Sequence variants of a minibinder against RuvC

The target is the crossover junction endodeoxyribonuclease RuvC from Bacillota, an enzyme that cuts Holliday junctions in DNA. Every structure and binding outcome described here is a computational prediction rather than a measurement.

Target sequence: MRILGIDPGIGTMGYGVVDSDGGQYKAVDYGVVKTCKEDSLPLRLSDVEKAMYALFEKFNPDEMAVEELFFTKNITTGIAVAEARGVILLCGRKCLGDKIFEYTPNQIKQALTGTGSADKRQMQIMTQMILNLPKRPSPDDAADALAVALTHAQTGRLSEQFKVGGLNLGKK

Starting minibinder, 78 residues: MKVKLFNFLEEVKADPAFQRLKRRYGQPSFQIESEFSPNLFYYRDDSGQEYLFYGFSTGTPEENEEYADEFAKRLEAL

The predicted pose of the binder on its target:
């Protein structure tokens, strides 16, 4: 099974592609998509869409996993990331149907390190070790996306509970 | 859509069409950086013409040549 992991963003979006077969995991590729900061927001979102289709065509994933949004202190930046995430989810829906999943930062940390408090370096080292990479993955956005894909691969049959759900702006 | 595939980023950067687009538009409209496969640079001009440039940032000439030959066949099938 091939998984596309995404770390959402408008200026920089991380992606990671993992093949999973019988508890064996292989990094197919990883990297970042960059859009032009001088372009209007609608044009940048259109370019995110084009980049998503380029990734789907290149890698032909079976499922997509996305990092759940985390509020930042900068509301303007958070809104732009959420808008890009909306485009990413729409592209995923068109290509993969319902095979779209989301994971929180703590769920990703727990899956890869056994603790929800791991720092970024610990996460990258564990990702490198599990995927047998020649170096720690970089930049951070690509490493984060690869970690999302790997988390989904390790979740396996339990992943149904992590499908992207409805809008729940205030959880219970 | 116009597609060019190069073994190395230096060849992309030296390409006359790439340099003309860079002089006129600056940064690509978007780009995809990749660890194990060709990077993509995407330009769109004022007429709506799309330009795709692919090139590796790493690897040996032999490794990149083999991948590039297979990748070019896939691009032609599109």

The binder lays its second strand alongside a strand of RuvC, making backbone hydrogen bonds with target Y30, V32, K34 and C36. Binder F30 and I32 reach toward a neighboring target helix, while the loop from E35 to S37 sits by target D29. On the binder's third strand, Y42 and R44 meet target K50 and D47, respectively, and its C-terminal end lies near target E57 and K58. Each step mutates the reference, meaning the best binder so far.

Step 1. F8S+S29G+E70R changes two residues without steady target contacts, plus S29, whose backbone bonds to target C36. Computed binding goes up, and this variant becomes the reference. G29 keeps the backbone bond, R70 forms a salt bridge with target E57, and S8 has no steady partner. Binder Q27, Y67 and F71 gain packing, while I32, E33 and F36 lose some contact. Placing a positive charge beside target E57 plausibly helps, but no single mutation can take the credit.

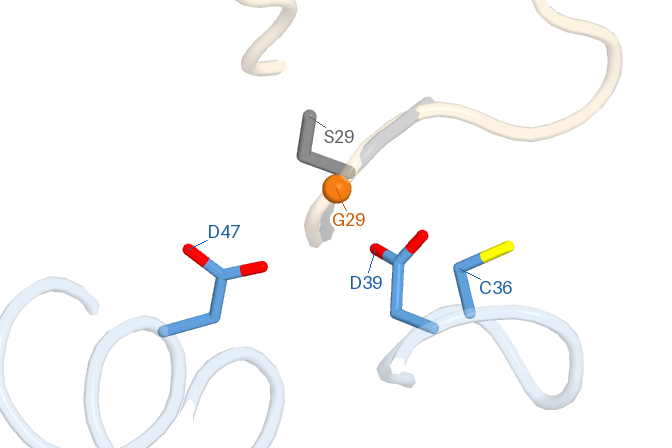
S29G beside target C36, D39 and D47, with the old side chain in gray, the new in orange and target residues in blue. The close-ups each come from a single predicted structure, whose polar contacts are dashed; only those that persist from model to model count as bonds in the text.

Step 2. F30I replaces a ring that rests against target T35, D47, K50 and A51. The mutation is computed to be unfavorable. I30 reaches only D47 and K50 of that group, and binder G29 loses its backbone bond to target C36. A smaller, branched side chain probably fills the space between the target's strand and helix less well.

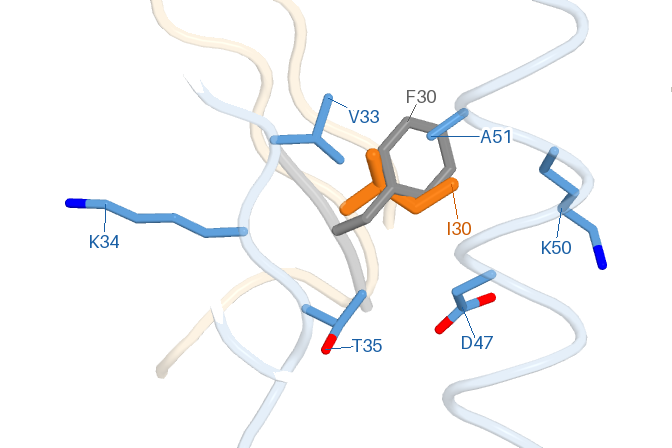
F30I with target T35, D47, K50 and A51.

Step 3. F30Q+I32M+E50Y changes the same ring along with I32, which contacts target V33, A51 and L55, and E50, which grazes target K50. Computed binding goes down sharply. The binder can no longer be placed reliably, so its new contacts are unknown. Disrupted hydrophobic packing is a likely cause, though the three effects cannot be separated.

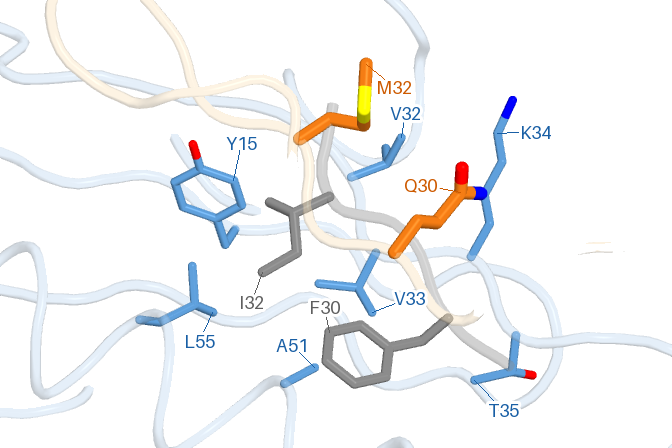
F30Q and I32M overlaid on the reference pose, near target V33, T35, A51 and L55.

Step 4. Y42F removes the hydroxyl from a ring lying against target K50. Computed binding is essentially unchanged, and the reference keeps Y42. Phenylalanine leans on the same lysine, which suggests that the hydroxyl adds little here.

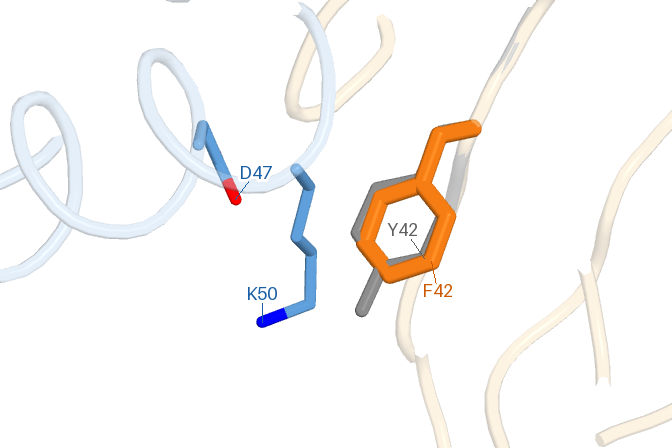
Y42F beside target D47 and K50.

Step 5. F30G removes the side chain that sits among target T35, D47, K50 and A51. This is computed to be strongly unfavorable, and no dependable binding arrangement emerges. Glycine presumably leaves the space empty and may also loosen the binder's pairing strand.

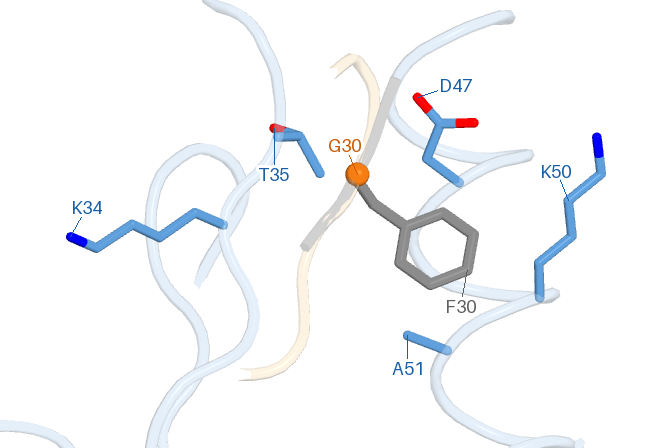
F30G with target K34, T35, D47, K50 and A51.

Step 6. F30R+E35I+P38E alters that ring again, together with P38, which brushes target K58, and E35, which has backbone bonds to target D29 and Y30 and a salt bridge to K135. Computed binding goes down by a wide margin. The predicted complex is too uncertain to show contacts. A charge in the ring's packing site could be responsible, but either accompanying mutation may contribute.

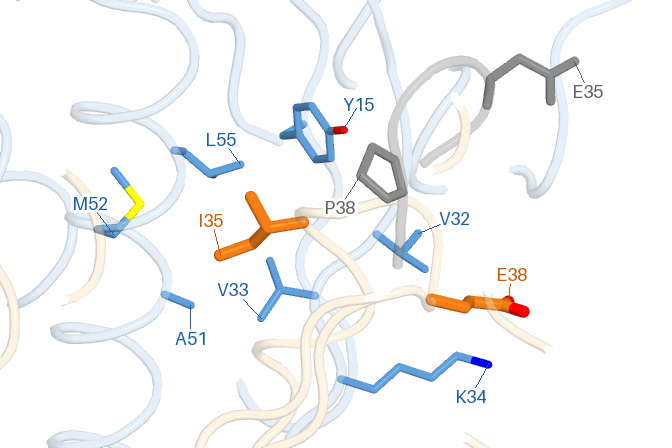
E35I and P38E overlaid on the reference pose, with target Y15, V32, V33, A51 and L55.

Step 7. F30E puts an acid in place of the ring that contacts target T35, D47, K50 and A51. The result is a steep drop in computed binding, with no trustworthy placement of the binder. Glutamate offers less nonpolar surface, so lost packing is the likely cause, perhaps compounded by repulsion from target D47.

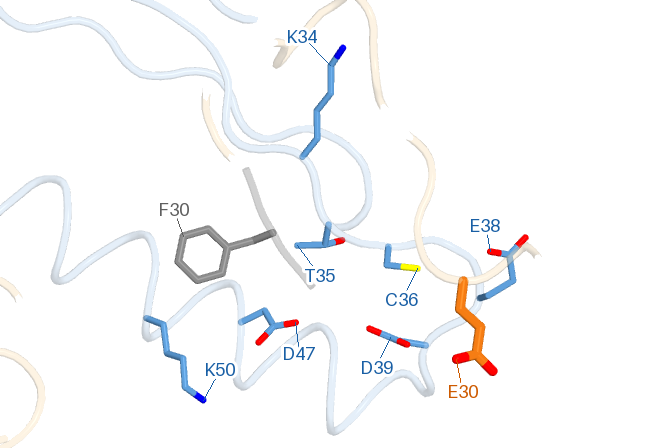
F30E overlaid on the reference pose, near target T35, D39, D47 and K50.

Step 8. Y42R exchanges the ring on target K50 for a long, positive side chain. It is computed to be highly unfavorable. R42 makes a salt bridge with target D47, but the packing of this position on K50 disappears, as does the bridge from binder R44 to target D39. Since phenylalanine is tolerated, a new ion pair seems a poor substitute for the ring.

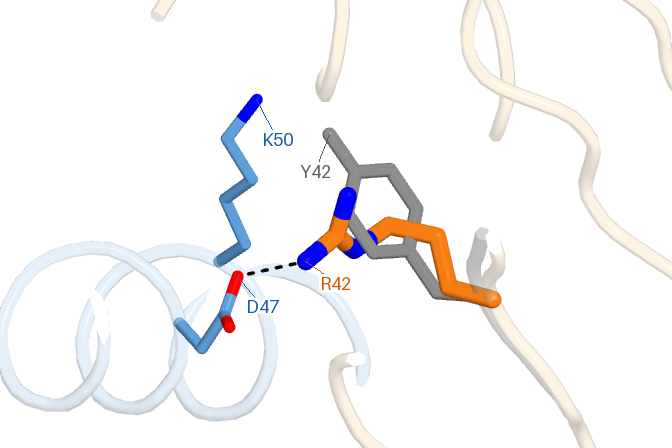
Y42R beside target D47 and K50.

Step 9. R44K changes an arginine that forms salt bridges with target D39 and D47, touches L43 and sits close to the like-charged K50. Computed binding holds about level, so R44 stays. Lysine makes no steady target contact, which suggests that the arginine's interactions bring little net benefit.

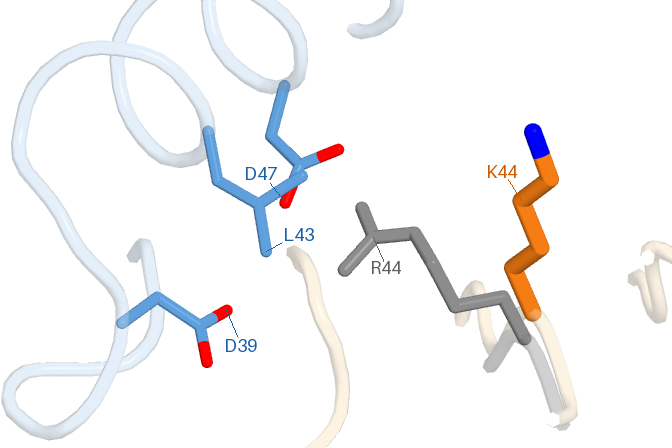
R44K with target D39, L43 and D47.

Step 10. F30K swaps the ring among target T35, D47, K50 and A51 for a flexible, positive side chain. Computed binding goes far down, and the prediction cannot settle on a bound position. With both charges and glycine faring badly, the common problem appears to be the missing hydrophobic bulk.

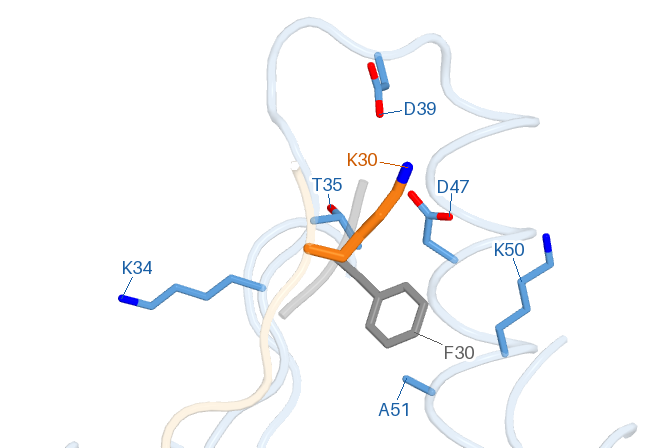
F30K with target T35, D39, D47, K50 and A51.

Step 11. E35V+L40F+R44L replaces the salt bridge partners of target K135 (E35) and of target D39 and D47 (R44), along with L40, which skims target A54. The combination is computed to be unfavorable. V35 retains its backbone bonds and F40 meets target K58, but L44 hardly reaches target L43 and the salt bridges are gone. Their loss may matter, although step 9 cautions against blaming those at position 44.

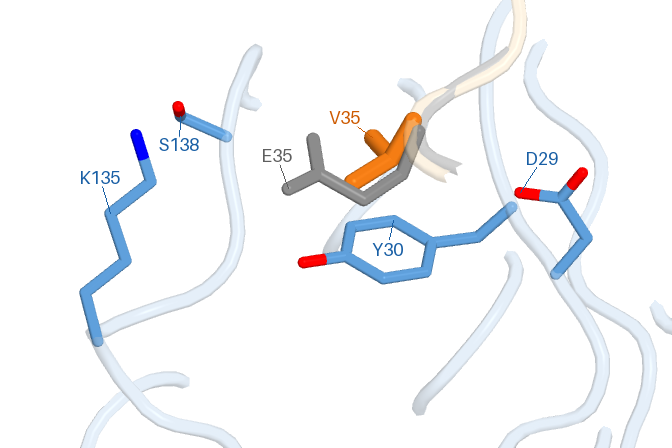
E35V with target D29, Y30, K135 and S138.

Step 12. P28I changes a loop proline, just before the pairing strand, that has only a glancing contact with target C36. Computed binding goes down steeply. I28 lightly touches target C36 and D39, so the contacts do not explain the result. One possibility is that proline's rigidity holds the loop in a useful shape.

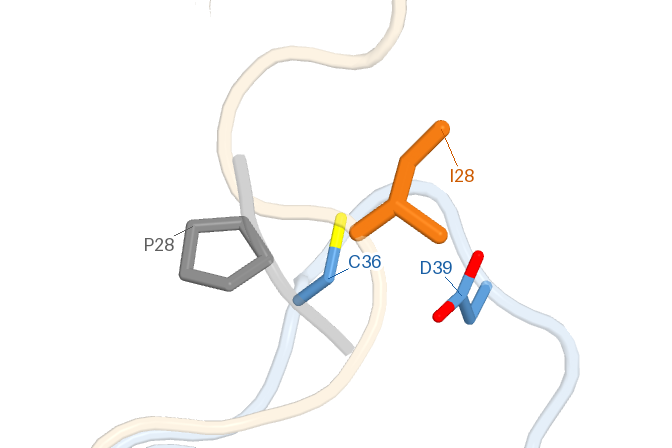
P28I beside target C36 and D39.

Step 13. F71V shrinks a residue on the binder's third helix that lies against target K50, Y53 and A54. The mutation is computed to be favorable and joins the reference. V71 contacts target A54 and E57, binder L78 gains packing on target E49, and binder F30 lets go of target T35. The smaller side chain may allow the two helices to fit together more comfortably.

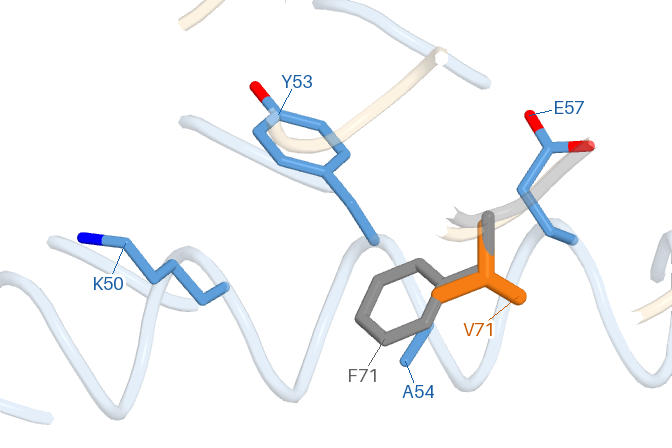
F71V with target K50, Y53, A54 and E57.

Step 14. P38F replaces a proline in the binder's third strand that only just reaches target K58. Computed binding goes up, and F38 is carried forward. Its ring lies against that lysine, probably making use of the long hydrocarbon stem. Binder I32 and E33 also gain contacts with target Y15, and binder Y67 bonds to the backbone of target A54, while I32 loses touch with target V33.

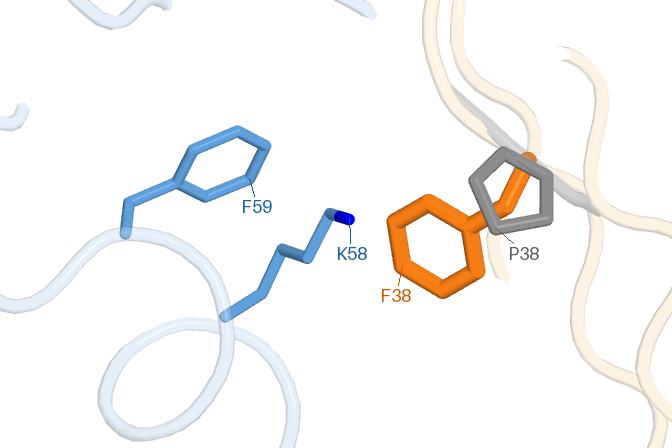
P38F beside target K58 and F59.

Step 15. F30D+E35F+R44Q changes the ring on target D47, K50 and A51, the glutamate paired with target K135, and the arginine paired with target D39 and D47. Together they are computed to be very unfavorable, leaving no reliable model of the complex. Earlier results make F30D a likely contributor, but it is not tested alone.

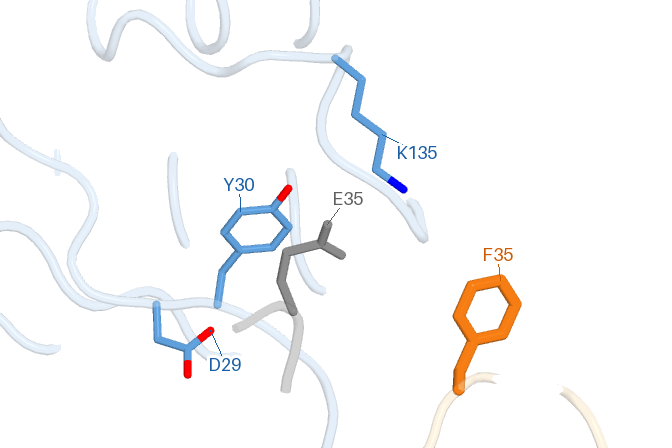
E35F overlaid on the reference pose, near target D29, Y30 and K135.

Step 16. P28W+S34R+L78H alters the proline beside target C36, a serine hydrogen bonded to target Y15, and the terminal leucine on target E49 and Y53. Computed binding goes down heavily. R34 trades the Y15 bond for a salt bridge with target D29, H78 keeps only target Y53, and W28 grazes target C36 and D39. Binder Q27 and E33 lose contacts too, so the strand and its preceding loop may be disturbed, though the blame cannot be divided.

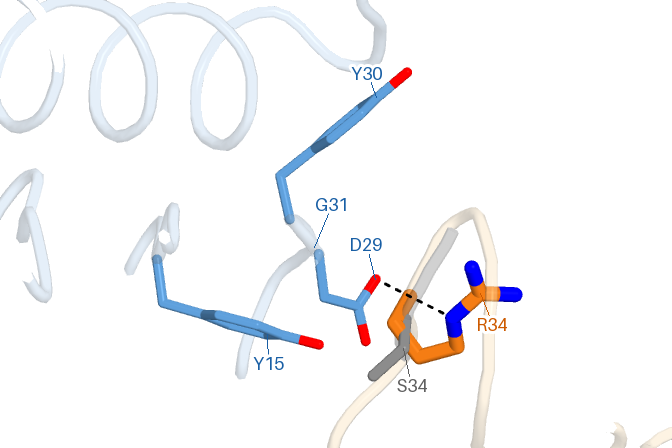
S34R with target Y15, D29, Y30 and G31.

The best design in the series is the reference from step 14, carrying F8S+S29G+P38F+E70R+F71V. Its computed binding is far better than that of the start, and its interface is predicted with confidence.

Final sequence: MKVKLFNSLEEVKADPAFQRLKRRYGQPGFQIESEFSFNLFYYRDDSGQEYLFYGFSTGTPEENEEYADRVAKRLEAL

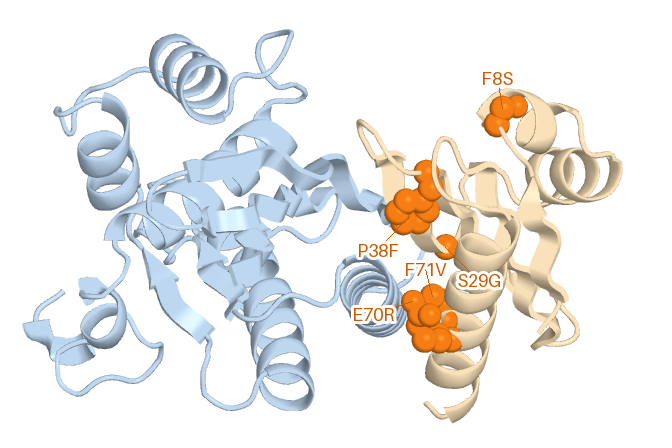
The final complex, with RuvC in pale blue, the binder in pale orange and side chains that differ from the start as orange spheres.

Against RuvC, the predictions favor a binder that pairs its backbone with the target from Y30 to C36 and covers the adjacent helix with well-fitted nonpolar side chains. The clearest preference is phenylalanine at binder position 30, where isoleucine lowers computed binding and glycine, glutamate or lysine lowers it greatly. The predictions also favor an aromatic ring at 42, phenylalanine over proline at 38, valine over phenylalanine at 71, and proline at 28.

The best model also has binder I32 against target A51 and L55, S34 bonded to target Y15, E35 paired with target K135 and R70 paired with target E57, although none of these is tested alone. Binder position 44 accepts either arginine or lysine. The changes to avoid, by these predictions, are removing the ring at 30, replacing the proline at 28, and giving up aromatic packing at 42 for a salt bridge.